Redesigning a minibinder against a Jiella endophytica nucleotidyl transferase domain protein

The target, a polymerase nucleotidyl transferase domain-containing protein from Jiella endophytica: MSETRRDPGPMGRSRRNAPIHGLSGLQETPIFCGERERRAMSVVTISERKMREASRRSAAAARVAARLRDYARREGGRFVLFGSAARGTMDHKSDLDVLVDFPIAREHEAFAYLEEACRLEGLDLDALTFRTMSTDFLERNARDLQVLA

The starting minibinder: MGYRMYLALIELFKDASPELYEKGKDILLKYFFKYKAMKKKGPLSEEEKEAHFQEFLAELRRLLEEAAQ

Folding the sequences together gives this model.
Amino acid sequence: MSETRRDPGPMGRSRRNAPIHGLSGLQETPIFCGERERRAMSVVTISERKMREASRRSAAAARVAARLRDYARREGGRFVLFGSAARGTMDHKSDLDVLVDFPIAREHEAFAYLEEACRLEGLDLDALTFRTMSTDFLERNARDLQVLA
Amino acid sequence: MGYRMYLALIELFKDASPELYEKGKDILLKYFFKYKAMKKKGPLSEEEKEAHFQEFLAELRRLLEEAAQ
């Protein structure tokens, strides 16, 4: 009596996207693959991993931003995004850049919340306080600030 | 990167004078962006992170020494 098997089979879904077919020349032409062609294929694969990580960081930043906005509404303050996340240009190495703008008595708790939100998402964080920003910095970067409140 | 210690040090300047506080904030921003540029070149070792903090402290110390003149 043959065994009953349910989806997903070991390679069922992978067969439609079989990594040895399509544009992946590494698997389809091993006997013709020169050193230049192998290096070119390696560059494409590296680029795909970088783009995937950039997308992961961007999505994580959006989820953190939503949590920060909710916290600020509850607790009476704000977070301000700047840098690549605020511009929508995060790459595979981008940190989340945040200014904390809460009354001093609640600043420590706001930092702790921000740090935990980033930790849960595996997102690198660079955080400063809004009150330590120079007027010149704020004026030069006003268009690239995103208030979360 | 936790900048809380950097920030705490700048807040000590707040009571000294408004001029020192502004200069301290400029030094903080200088080192914040220096650190970001270093990270783009690759992961930082603990020694590199410590060196960065010590350079920041040295610049703050020089600022205070000049103000005491």

The site combines an acidic patch (target D91, D95, D97 and D126), hydrophobic side chains (F82, F111, L128 and F137) and a largely polar stretch from T129 to D136. The binder meets it with helix 1, which lies near target F111 and L128, and helix 2, which runs from T132 to the acidic patch. All structures and binding effects described here are computed, not measured.

Round 1. The substitution is F33V, in binder helix 2, where the phenylalanine rests against target F137. Following F33V, the target is predicted to be bound far more weakly than by the starting design. No reliable model of the complex emerges. A short, branched side chain may suit this helical position poorly, but the cause remains open.

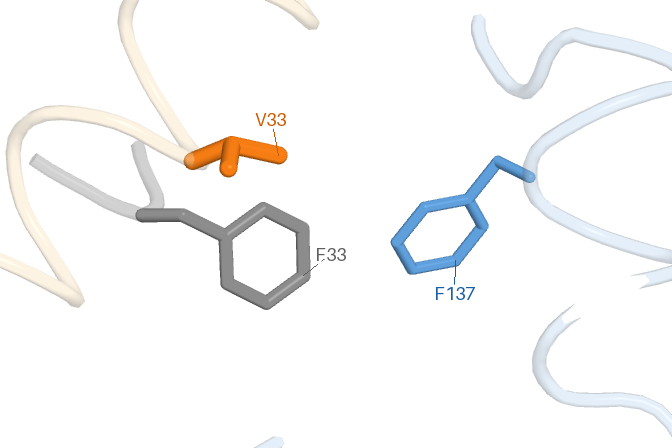
F33V beside target F137, with the old side chain in gray, the new one in orange and target residues in blue. Throughout, dashed lines are the polar contacts of just the one model drawn; the text goes by what most predictions agree on, which may be fewer bonds.

Round 2. Y3R in helix 1 is paired with F33Y. Binder Y3 lies against target D126 and L128, and F33 against F137. Were the binder to take on both, the expected result would be little change in binding, so neither is kept. R3 reaches target H108, F111 and the A127 backbone, while Y33 stays on F137. The binder shifts and its R4 loses its contacts, so gains and losses may cancel.

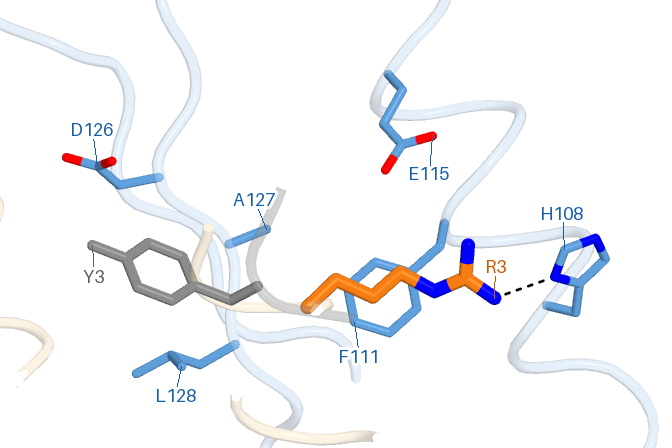
Y3R with target H108, F111, E115, D126, A127 and L128.

Round 3. L28F replaces a helix 2 leucine that nestles against target L128 and T132. The predicted consequence for complex formation is a loss, and the starting design stays. The binder can no longer be placed with confidence, perhaps because the space suits a leucine better than a bulkier, rigid ring.

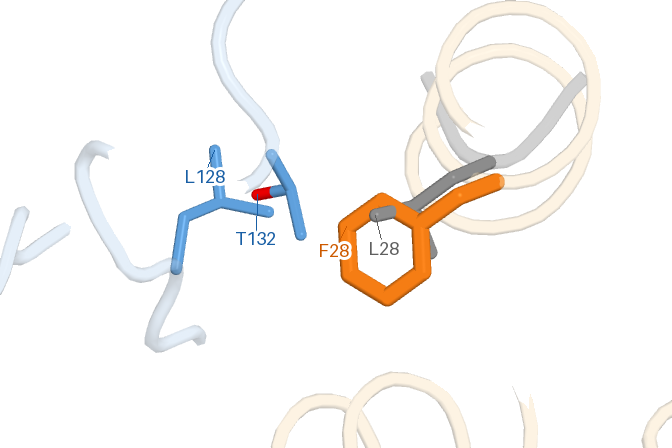
L28F with target L128 and T132.

Round 4. L29V and K40R both alter helix 2. Binder L29 contacts target M133 and S134, while K40 forms a salt bridge with D91 and a backbone hydrogen bond with K93. Engineered into the starting design, the pair greatly tightens predicted binding and gives a new running best. V29 only grazes target T132 and M133. R40 keeps the lysine's bonds and also leans against K93. The binder shifts, bringing its Y3 onto target F111 and its Y6 onto T129. A smaller residue at 29 may let the helices settle differently, but the credit cannot be divided between the substitutions.

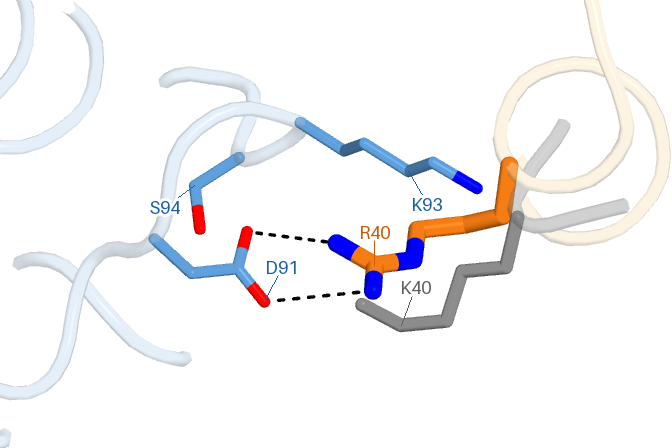
K40R with target D91, K93 and S94.

Round 5. G2P is combined with F33Y. Binder G2, at the start of helix 1, brushes target A127 and L128, and F33 now touches both F82 and F137. Following these substitutions, the target is expected to be bound less well than by the running best, so both are dropped. P2 meets target L128, and Y33 keeps F137 and hydrogen-bonds to N141 but leaves F82. These contacts do not clearly explain the decline.

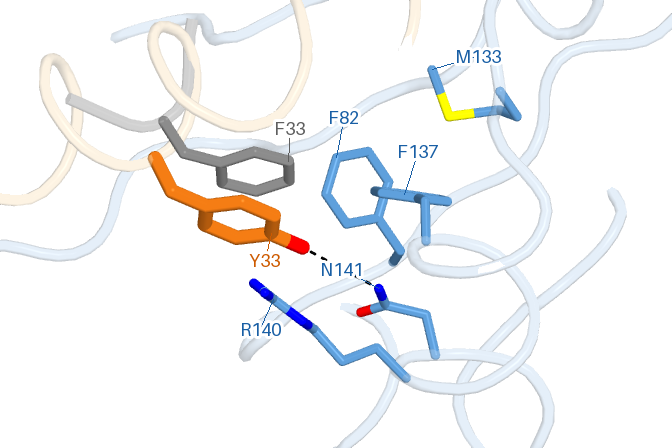
F33Y with target F82, M133, F137, R140 and N141.

Round 6. The substitutions are L28H and R40Q. Binder L28 sits against target L128 and T132, and R40 engages D91 and K93. Were the binder to adopt them, the predicted result would be a large loss of binding, and they are discarded. No dependable complex is modelled. Histidine puts a polar ring in a hydrophobic contact and glutamine cannot form the salt bridge, so either could be responsible.

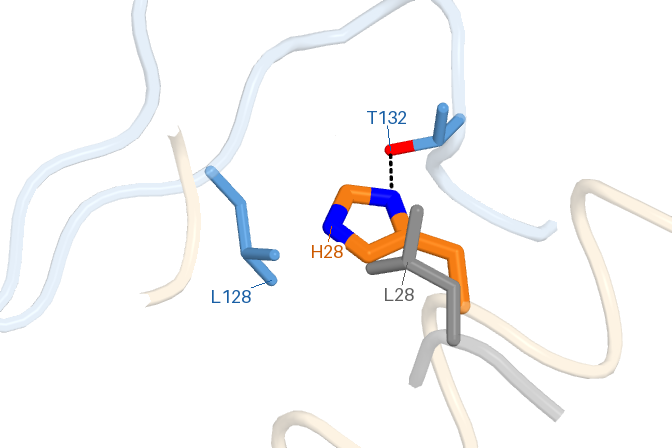
L28H with target L128 and T132.

Round 7. G2P is tried with Y6E, also in helix 1. Binder G2 has little contact, while Y6 lies against target T129 and R131 and hydrogen-bonds to the latter. The computed consequence for complex formation is a gain, and both join the running best. P2 rests on target L128. E6 fits against L128, T129 and T132, hydrogen-bonding to both threonines and the T129 backbone. Binder I10 also reaches T132 and binder E22 bonds to T135, while L28 draws away from the target. A carboxylate is a good acceptor for hydroxyl and backbone NH groups, which may explain the gain, although Y6E is not tested alone.

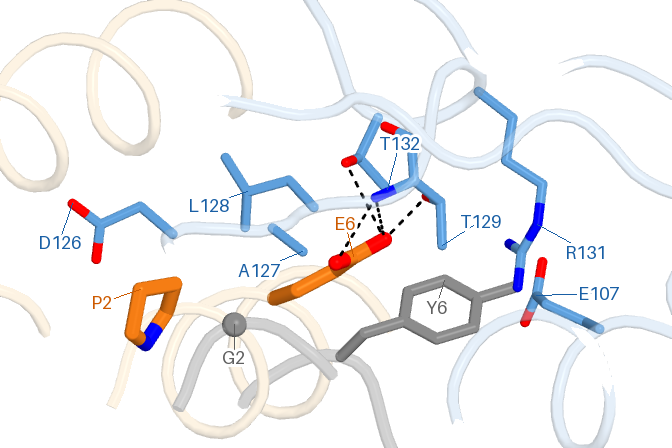
Y6E and G2P with target E107, D126, A127, L128, T129, R131 and T132.

Round 8. K25Q changes a helix 2 lysine that lies along target T132, M133 and S134 and hydrogen-bonds to the R131 backbone. Engineered into the running best, it loosens predicted binding and is not kept. Q25 bonds to the T132 backbone instead, and binder E22 and D26 lose their hydrogen bonds to target T135 and S134. The long, charged lysine may help hold this part of the helix in position.

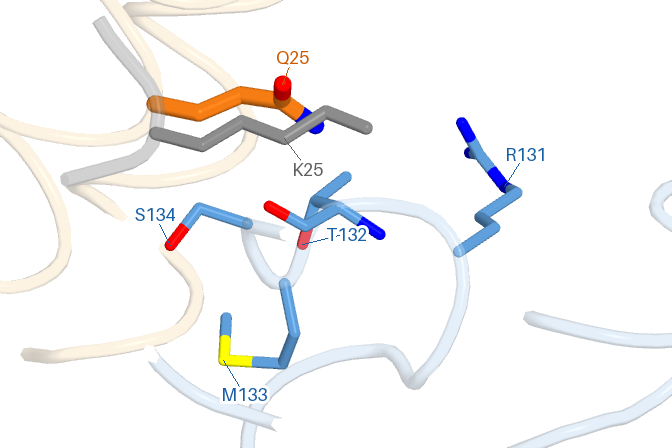
K25Q with target R131, T132, M133 and S134.

Round 9. E22L and F33Q come together in helix 2. Binder E22 hydrogen-bonds to the side chain and backbone of target T135, and F33 touches F137. Following this pair, the target is predicted to be held more weakly, so the running best stands. L22 finds no lasting contact, and Q33 only skims F137. Leucine's side chain cannot hydrogen-bond, a plausible cost, though its share is unknown.

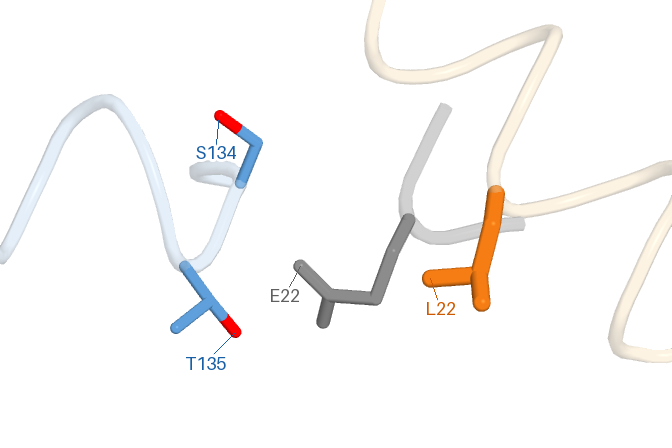
E22L with target S134 and T135.

Round 10. D26S is paired with L28R. Binder D26 hydrogen-bonds to target S134 near the like charge of D136, while L28 now only brushes T132 and M133. Were the binder to take on both, a loss of binding would be expected, and neither is retained. S26 scarcely reaches S134, R28 meets target L128, and binder E6 loses hydrogen bonds to T129 and T132. Those lost bonds may outweigh any relief of charge repulsion.

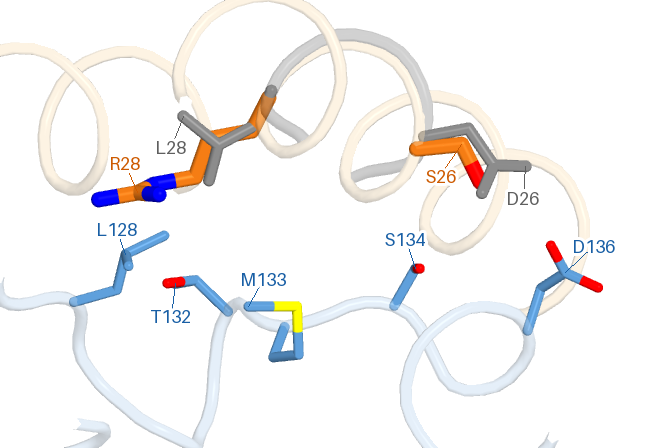
L28R and D26S with target L128, T132, M133, S134 and D136.

Round 11. Y3R returns on its own, at a point where binder Y3 makes only glancing contact with target A127 and L128. Its predicted consequence for complex formation is a gain, and it enters the running best. R3 forms a salt bridge with target E107 and lies against F111. Arginine probably suits this spot because it can extend along the ring while presenting its charge to the acid. In round 2, with a different background and an accompanying substitution, that salt bridge does not form.

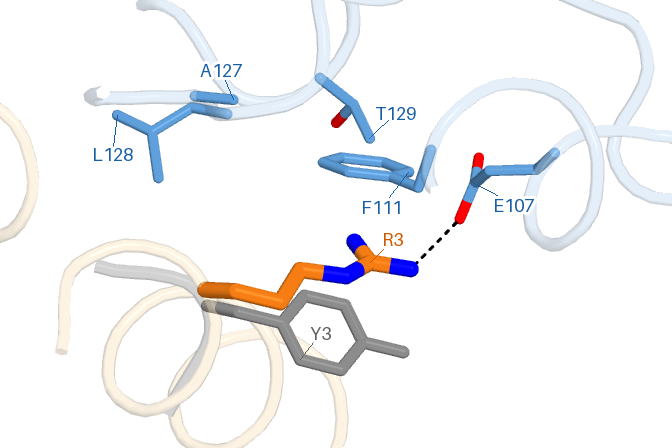
Y3R with target E107, F111, A127, L128 and T129.

Round 12. F33K puts a lysine in place of the binder ring that contacts target F137. Engineered into the running best, it roughly preserves predicted binding and is not carried forward. K33 makes little contact with F137, binder V29 leaves target M133, and binder E22 gains contact with S134. The ring thus appears dispensable in this background, though the contacts do not explain why lysine is tolerated when valine earlier is not.

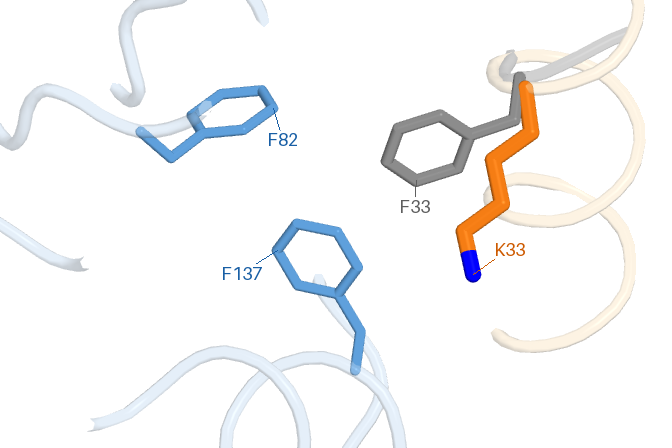
F33K with target F82 and F137.

Round 13. E6Y and I10R both alter helix 1. Binder E6 touches target L128 and hydrogen-bonds to T129 and T132, and I10 rests on T132. Following these substitutions, the target is expected to be bound far less well, and the running best is unchanged. Y6 touches T129 without those bonds. R10 pairs with target E107 while binder R3 loses that salt bridge, and binder E22 lets go of T135. The new arginine seems merely to take over an existing partner while the threonine bonds are lost.

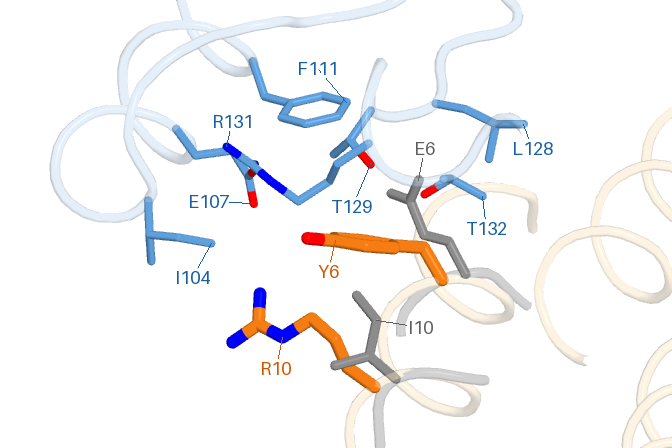
E6Y and I10R with target I104, E107, F111, L128, T129, R131 and T132.

Round 14. R3I is combined with E22M. Binder R3 engages target E107 and F111, and E22 hydrogen-bonds to T135. Were the binder to accept both, the modelled result would be a severe loss of binding, so they are set aside. I3 retains F111 without the salt bridge, and M22 hardly meets T135. Hydrophobic contact apparently cannot replace these polar interactions, though the two effects are not separated.

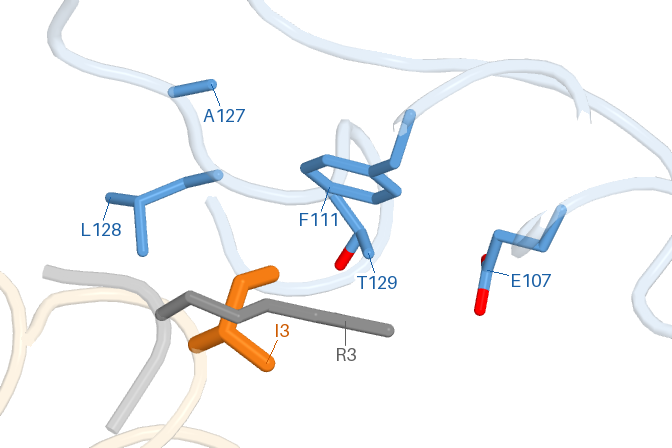
R3I with target E107, F111, A127, L128 and T129.

Round 15. K25Q is tried in the background containing R3, where binder K25 lies against target T132 and S134. The predicted consequence for complex formation is a loss, and lysine stays. Q25 keeps those contacts and adds hydrogen bonds to the R131 and T132 backbone, but binder I10 leaves T132 and binder E22 loses its bond to the T135 backbone. As in round 8, glutamine's own bonds may come at its neighbours' expense.

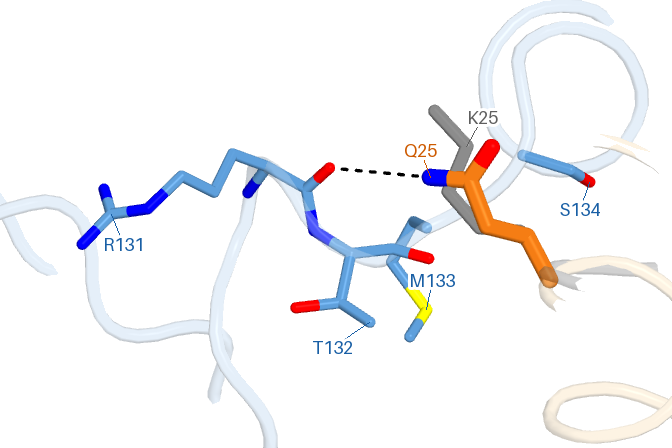
K25Q with target R131, T132, M133 and S134.

Round 16. K25Y and D26N change adjacent binder residues, the first touching target T132 and S134 and the second hydrogen-bonding to S134. Engineered into the running best, they sharply loosen predicted binding and are not adopted. Y25 contacts only T132, N26 loses the S134 bond, and binder E22 loses a bond to T135. Disruption of this polar network is a likely cause, with neither substitution singled out.

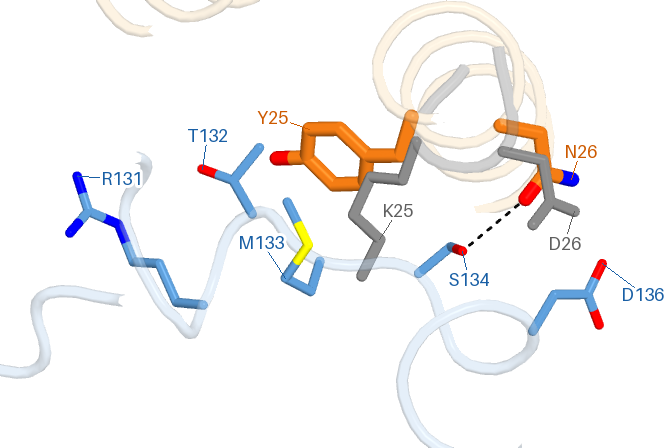
K25Y and D26N with target R131, T132, M133, S134 and D136.

The best design overall is the one from round 11, carrying G2P, Y3R, Y6E, L29V and K40R. It is predicted to bind far better than the starting design, and its interface is modelled with confidence.

Its sequence: MPRRMELALIELFKDASPELYEKGKDILVKYFFKYKAMKRKGPLSEEEKEAHFQEFLAELRRLLEEAAQ

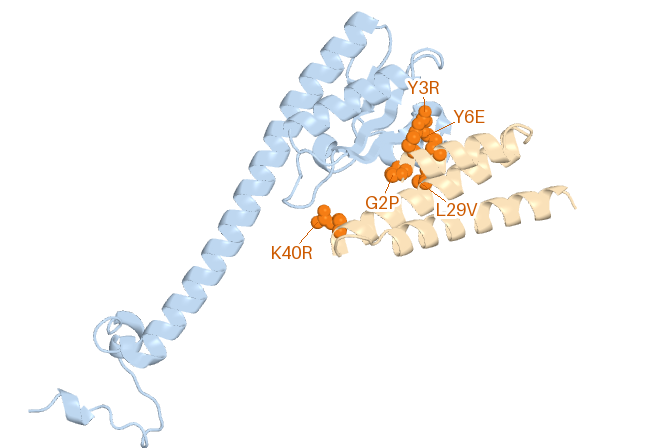
The final complex, with the target in pale blue, the binder in pale orange and the side chains that differ from the start as orange spheres.

On binder helix 1, the predictions favor arginine at 3 to span target E107 and F111, the only gain traced to a single substitution. They also favor glutamate at 6 to bond with target T129 and T132, accompanied by proline at 2 against L128 and isoleucine at 10 against T132.

On helix 2, they favor glutamate at 22 for target T135, lysine at 25 along T132 and S134, and aspartate at 26 for S134, despite nearby D136. Valine at 29, against target M133 and F137, and arginine at 40, against D91 and K93, are supported as a pair. Binder F32 covers target F82 and L128, while binder K36 and K39 pair with D95, D97 and D126, but these positions are never varied. Phenylalanine serves at 33 against target F137, and lysine does about as well.

The predictions argue against valine at 33, glutamine at 25 and phenylalanine at 28. With less certainty, because these substitutions come in pairs, they also disfavor histidine or arginine at 28, a second arginine competing for target E107, and replacements that give up the polar bonds made by binder positions 3, 6, 22, 26 and 40.